# Designing a minibinder for lactoylglutathione lyase

The target was lactoylglutathione lyase from Actinomycetes.

Target sequence: MRTLHVGLRVTDLERSLAFYTALGYEVAGEVPGTGIGHLTMLRLPGDPFVSLELVHDPAGPAVRPGTVLSHLVVAVESMSELVAALPARGVDVEPPTSPDGSADFLTAWVTDPDGTRIELVQWPPGHPDGMTAADLTG

Starting binder: GLTVTYSDEPTPALQALKDEFEAWAAEYGPRQPVTAPLKLVKWRAKQLGAKSLRVRDDRGRVVVSF

Modelled complex:
């Protein structure tokens, strides 16, 4: 079994598309008129397939963050380039921090138009992406 | 907070990693997930030549180790 993508409800499709495309997501396709709303399929250049699906119900209520979804995590090749570009694209980014004091491991946070929290992570050169069972004990 | 311990006397680089991570975790750790930072400190300690490492939470539970 493998995870394919996550569906994320959005209040305003145009606003959310502007946010996610500013992060570097590309629209892979759309499926209008479904039982749950208008679907917009997104991927990042590094994704092997669609990773995020925006779900817009035009008749639905305003979306709230709720308590279930804590955050999403996205790997970033260059935090300095992304953080420099985001304000001009209308995205506020929280100042990056360095958990080990280095310049090559950085974490930062953005929040989407509906309050979804996204952690941006720049890994050091040669660090494997993602969390594995071998990374965890206890 | 999070606490890093090594089995052997740390080199200056390993001591700096411990000091930086513990300070970062004290300031930012209470307000956010720390899973990516925990993976990094483990990986960086290996790159710096640590033979073992334990990271413990406020209750003394080991959250990552090698």
């Amino acid at each position: 079994m493998r995870t394919l993508h996550v569906g994320l409800r959005v209040t305003d499709l145009e606003r959310s598309l502007a946010f996610y495309t500013a992060l570097g997501y590309e629209v892979a396709g759309e499926v209008p008129g479904t039982g749950i709303g208008h679907l917009t399929m997104l991927r990042l250049p590094g994704d092997p397939f669609v990773s995020l699906e925006l779900v817009h119900d035009p008749a639905g209520p305003a979306v709230r963050p709720g308590t279930v979804l804590s955050h999403l995590v996205v790997a970033v090749e260059s935090m300095s380039e992304l953080v420099a570009a985001l304000p001009a694209r209308g995205v506020d980014v929280e100042p990056p921090t360095s958990p080990d004091g280095s310049a090559d491991f950085l974490t930062a946070w953005v929040t989407d138009p509906d309050g979804t929290r996204i952690e941006l992570v720049q890994w050091p050169p040669g660090h494997p992406d993602g969390m594995t069972a071998a990374d965890l004990t206890g | 907070g999070l606490t890093v311990t090594y089995s052997d006397e740390p080199t200056p680089a390993l001591q700096a990693l411990k000091d930086e991570f513990e300070a970062w975790a004290a300031e930012y750790g209470p307000r956010q997930p720390v899973t990516a930072p925990l993976k990094l400190v483990k990986w960086r300690a290996k790159q710096l030549g640590a033979k073992s490492l334990r990271v413990r939470d406020d209750r003394g539970r080991v959250v990552v180790s090698f």

Every structure and binding outcome here came from prediction, and none was measured.

## The connecting loop and helix 1

Once P33→V and P37→W were introduced into the binder, the predicted interaction weakened sharply. P33, in the loop between the helices, had rested against the target's H71 and W109, and P37, in helix 2, against its P99. The variant could not be placed reliably. Losing proline rigidity or adding tryptophan's bulk could have been responsible, and the starting design remained the incumbent.

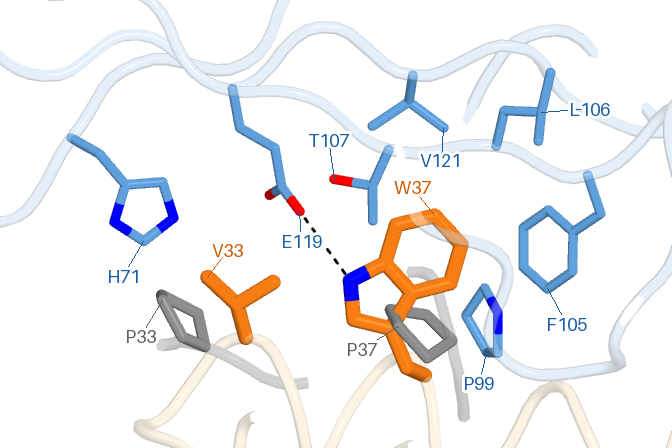
P37→W and P33→V near target H71, P99 and F105, with old side chains gray, new ones orange and target residues blue. In every panel, a dashed line is a polar contact in that particular model; a bond that most other predictions lack is treated as absent in the text.

Versus the incumbent, E20→R was predicted to bind about equally well. In helix 1, glutamate had touched target D100 and G101, whereas arginine reached only D100. Reversing the charge beside this aspartate produced no salt bridge, and the backbone hydrogen bond from binder F21 to target P99 disappeared. E20 stayed.

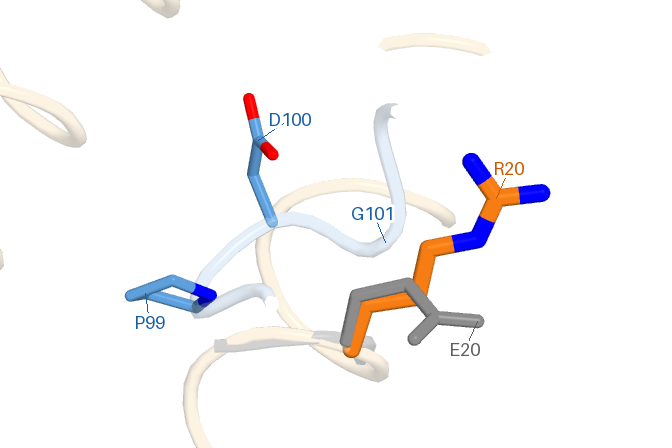
E20→R beside target P99, D100 and G101.

With Y28→K and P33→K, the binder was expected to bind far less avidly. Y28 of helix 1 had lain against target T97, and P33 against the target's H71 and W109 rings. No dependable pose emerged. Flexible, charged lysines were probably poor substitutes for rings, though neither change was tested alone.

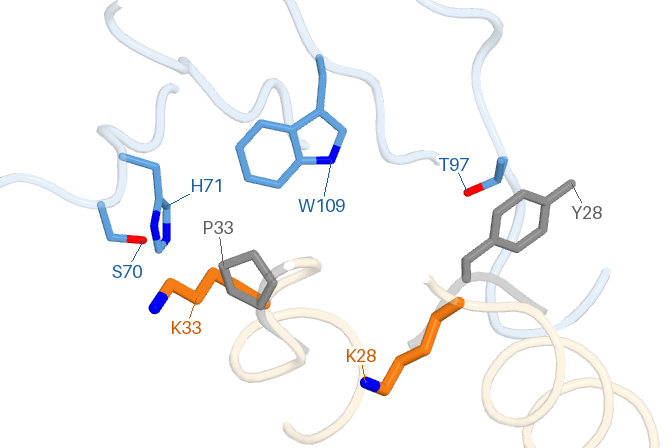
P33→K and Y28→K, laid onto the earlier pose, near target H71, T97 and W109.

## Both helices and their surroundings

With W24→Y and K39→Y, the modelled hold on the target loosened. Tyrosine at 24 still touched target T97 and P99 but lost tryptophan's hydrogen bond to T97. In helix 2, K39 had formed a salt bridge with target D135 and hydrogen bonds to the backbone of P128 and G130. Tyrosine there merely leaned on target M131, D135 and L136. New packing elsewhere apparently could not repay the lost polar bonds.

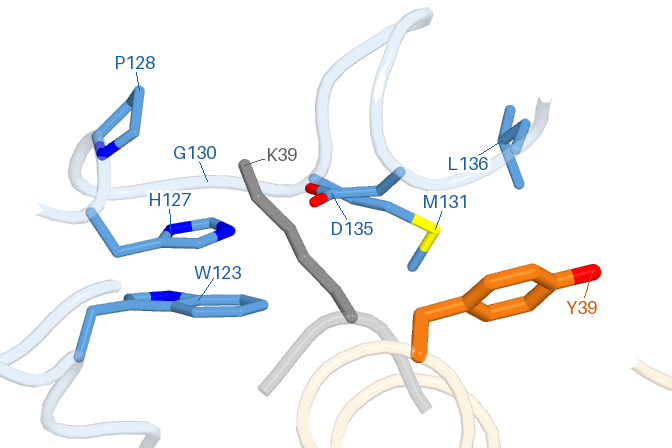
K39→Y among target P128, G130, M131, D135 and L136.

The prediction for E20→D with A36→I was probably no real difference in affinity. The shorter aspartate touched only target G101. In helix 2, isoleucine kept alanine's contacts with target V121 and W123 and added V73, F105 and M131, while binder F21 lost its backbone hydrogen bond. This hydrophobic patch had room for a larger side chain, but the pair brought no net gain and was dropped.

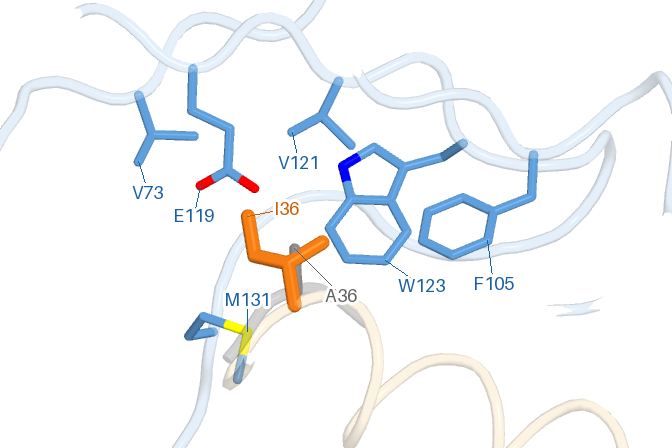
A36→I among target V73, F105, V121, W123 and M131.

E20→N left the binder about as potent as the incumbent in the prediction. Asparagine preserved the contacts with target D100 and G101 and added a hydrogen bond to the D100 backbone. A neutral amide seemed a reasonable neighbour for an acid, but the incumbent stood.

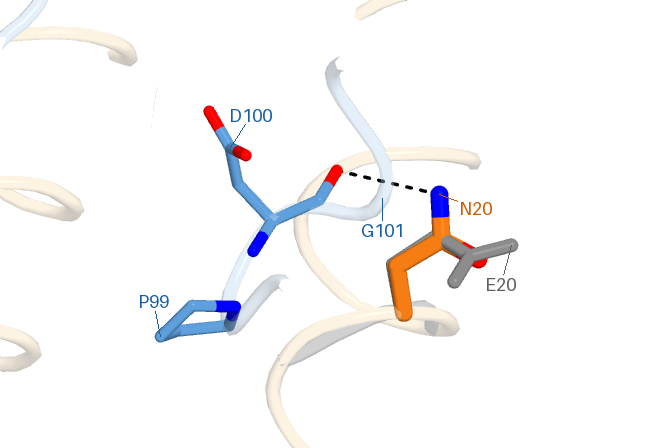
E20→N beside target P99, D100 and G101.

Once P33→R and S65→Y were introduced, the computed interaction weakened. Arginine touched target S70 and H71 but gave up proline's contact with W109. Tyrosine, in binder strand 3, only grazed target T137 and G138, much as serine had grazed T137. The lost ring packing was the likelier cause, although the pairing left that uncertain.

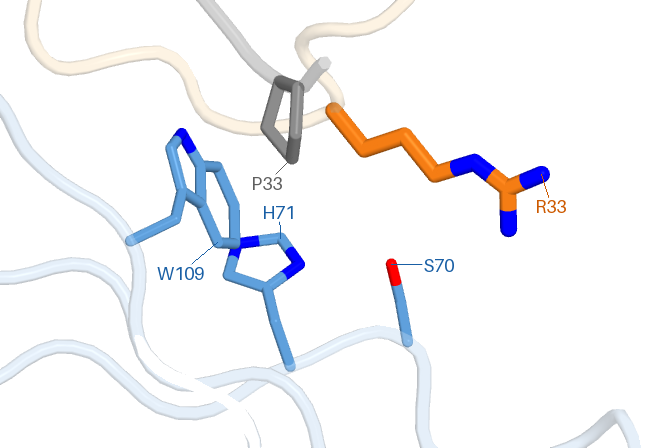
P33→R near target S70, H71 and W109.

Versus the incumbent, R44→Y with V62→N was predicted to bind far worse. R44 of helix 2 had formed salt bridges with target D100 and D104, while V62, in a binder loop, had no lasting target contact. The variant found no convincing pose, plausibly because neutral tyrosine could not balance those acids, though an effect of V62→N on the fold was also possible.

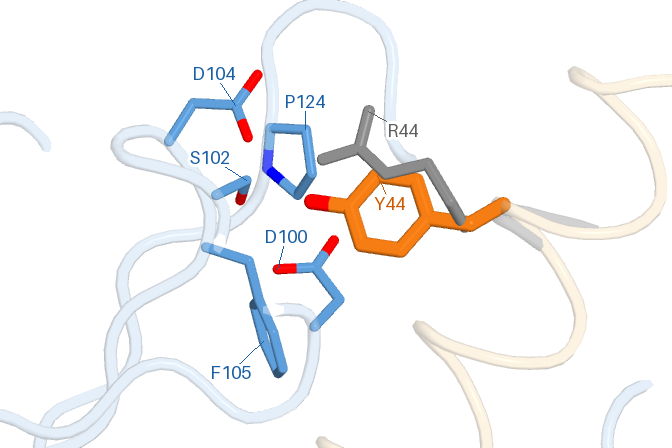
R44→Y, laid onto the earlier pose, near target D100, D104 and P124.

## The aromatic face of helix 1

With F21→H and V62→A, the binder was expected to bind much less avidly. F21 had pressed against target P99 and hydrogen-bonded to it through the backbone. Histidine could in principle keep that bond, yet no reliable complex appeared. Its more polar ring, or the smaller residue at 62, may have unsettled the binder itself.

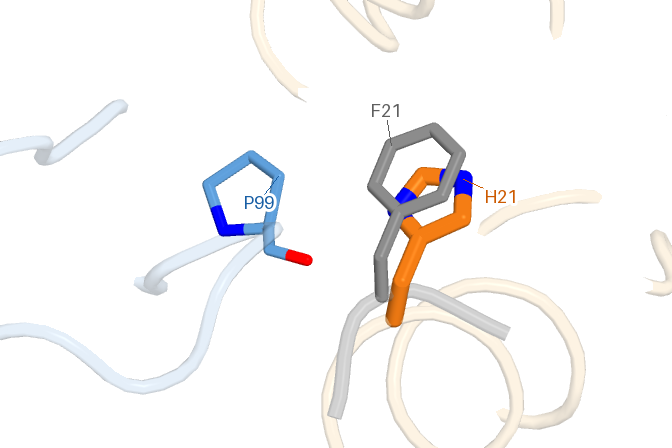
F21→H beside target P99.

With F21→L and W24→M, the predicted hold loosened drastically, leaving no trustworthy pose. Both binder rings had met target P99, and W24 had also touched S98 and hydrogen-bonded to T97. Aromatic faces pack well on proline, and hydrophobicity alone was apparently not enough for this pair.

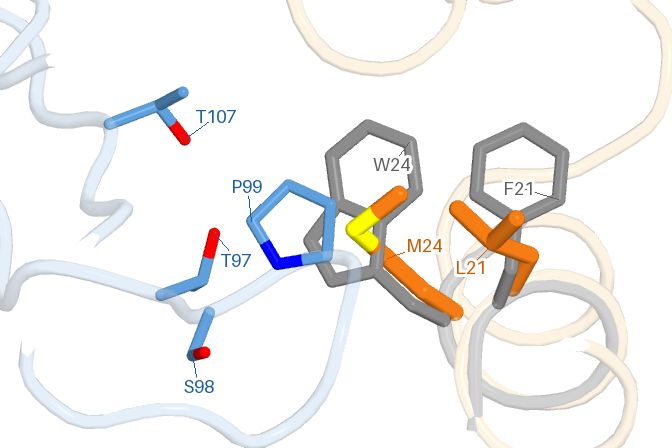
W24→M and F21→L, laid onto the earlier pose, near target T97, S98 and P99.

## The charged stretch of helix 2

The prediction for L40→N was a large loss in affinity. Leucine had nestled among target D100, F105 and P124, and the asparagine variant could not be positioned with confidence. In this sequence, the smaller polar side chain apparently could not replace that packing.

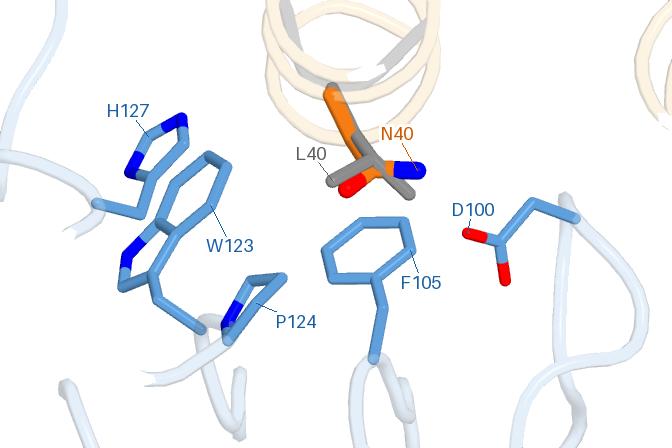
L40→N, laid onto the earlier pose, near target D100, F105 and P124.

W24→F with R44→Y rendered the binder far less potent in the prediction. Phenylalanine lacked the ring NH for a hydrogen bond to target T97, and tyrosine lacked the charge for D100 and D104. No credible pose remained, and either loss could have mattered.

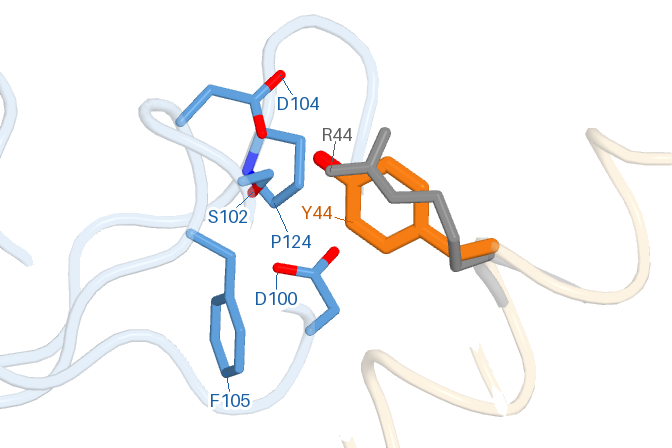
R44→Y, laid onto the earlier pose, near target D100, D104 and P124.

Once K39→R and R44→L were introduced, the modelled interaction weakened severely, with no settled pose. Arginine kept the charge facing target D135 but may have fitted lysine's niche poorly, and leucine could not form salt bridges with target D100 and D104. Every variant lacking R44 had fared very badly, though always alongside another change.

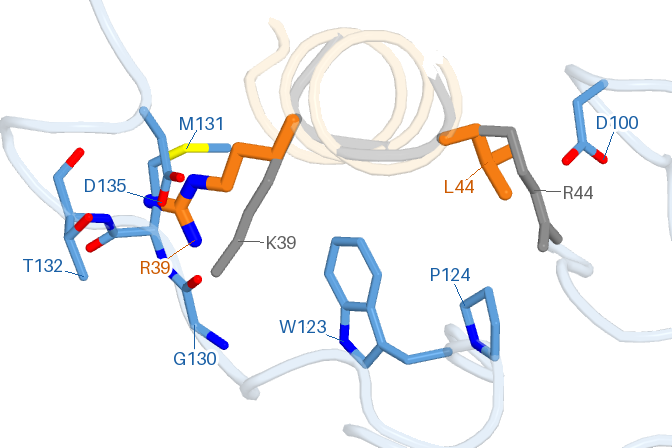
K39→R and R44→L, laid onto the earlier pose, near target D100, M131 and D135.

Versus the incumbent, E20→N with K42→R was predicted to bind better. N20 again hydrogen-bonded to the backbone of target D100. R42 kept lysine's bond to the backbone of target A134 and still touched D135, but lost the bond to that residue's backbone. Since E20→N alone had made little difference, the gain seemed to need K42→R, although the contacts did not explain why. This variant became the incumbent.

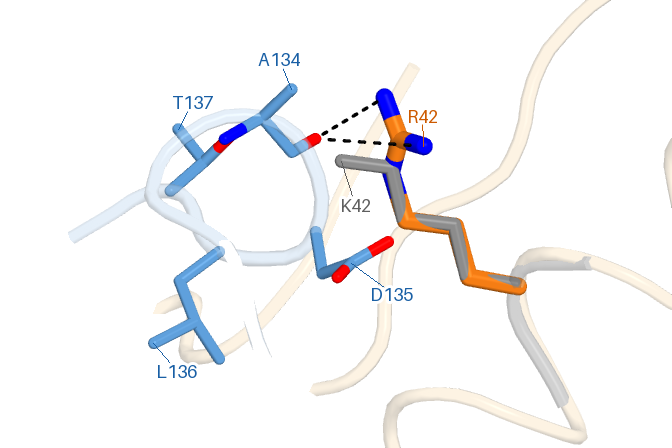
K42→R beside target A134, D135 and L136.

With L40→N, now made in this new incumbent, the binder was expected to bind more avidly. Asparagine hydrogen-bonded to target D100 and kept touching F105, while giving up P124. Binder P37 also reached F105, and F21 lost its packing on target P99. The change that had been so damaging earlier was thus carried forward. Its value depended on the surrounding sequence, perhaps because N20 or R42 steadied the pose enough for the amide to find its partner.

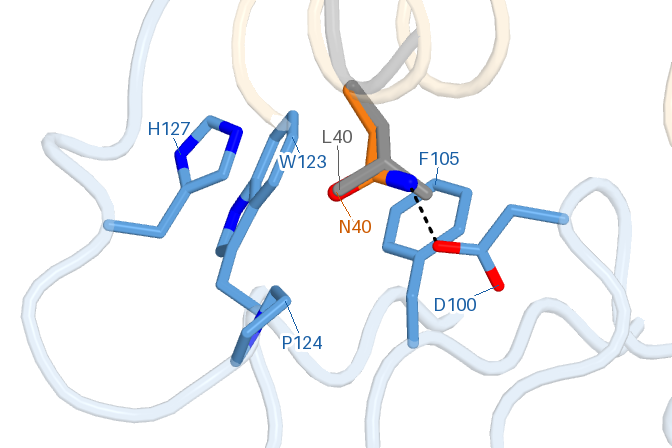
L40→N among target D100, F105, P124 and H127.

With R42→K and Q47→K, the predicted hold tightened. The restored K42 hydrogen-bonded to the backbone of both target A134 and D135, and binder V64 gained contact with target L136. Position 47 made no steady target contact before or after. Its added positive charge may have suited the acidic surface, but neither change could be credited separately. Both were kept.

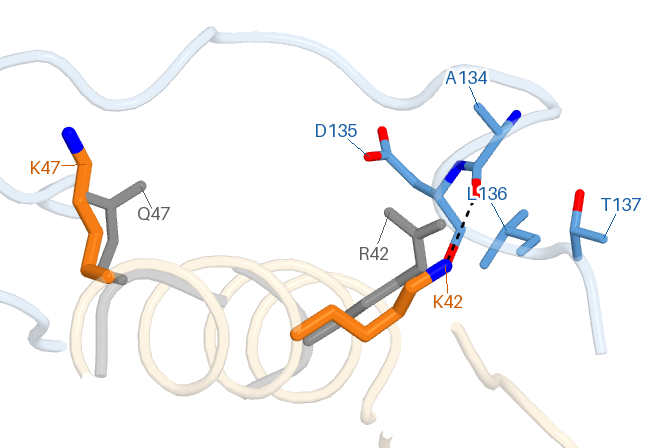
R42→K and Q47→K, with target A134, D135, L136 and T137.

## What the target wants

That last variant was the best overall. It differed from the start by E20→N, L40→N and Q47→K, and was predicted to bind far better, with a confidently modelled interface.

Final binder: GLTVTYSDEPTPALQALKDNFEAWAAEYGPRQPVTAPLKNVKWRAKKLGAKSLRVRDDRGRVVVSF

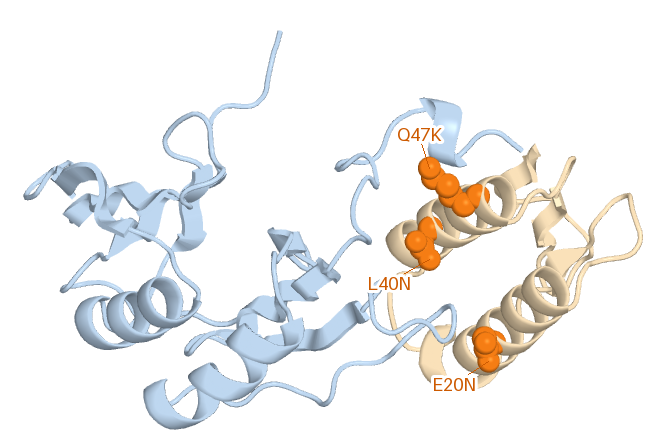
The final complex, with the target pale blue, the binder pale orange and side chains that differ from the start as orange spheres.

The predictions favored aromatic binder residues at 21, 24 and 28 along the target's T97–P99 loop, including tryptophan at 24 to hydrogen-bond to T97. They favored proline at 33 against target H71 and W109, and at 37 against P99 and F105. Binder A36 covered target V121 and W123, where isoleucine also fitted, and W43 lay against target P124 and H127.

The target's acids called for positive partners, with binder K39 at D135 and R44 at D100 and D104, while K42 bonded to the target backbone. Binder position 20 was tolerant. Asparagine at 40, bonded to target D100 and H127 in the final model, was favored only in designs already carrying N20.

The predictions argued against stripping the binder's rings from helix 1, putting long charged side chains at 33, or neutralizing 39 or 44, though these warnings all rested on paired changes. They also argued against assuming that a change behaves the same way in every sequence.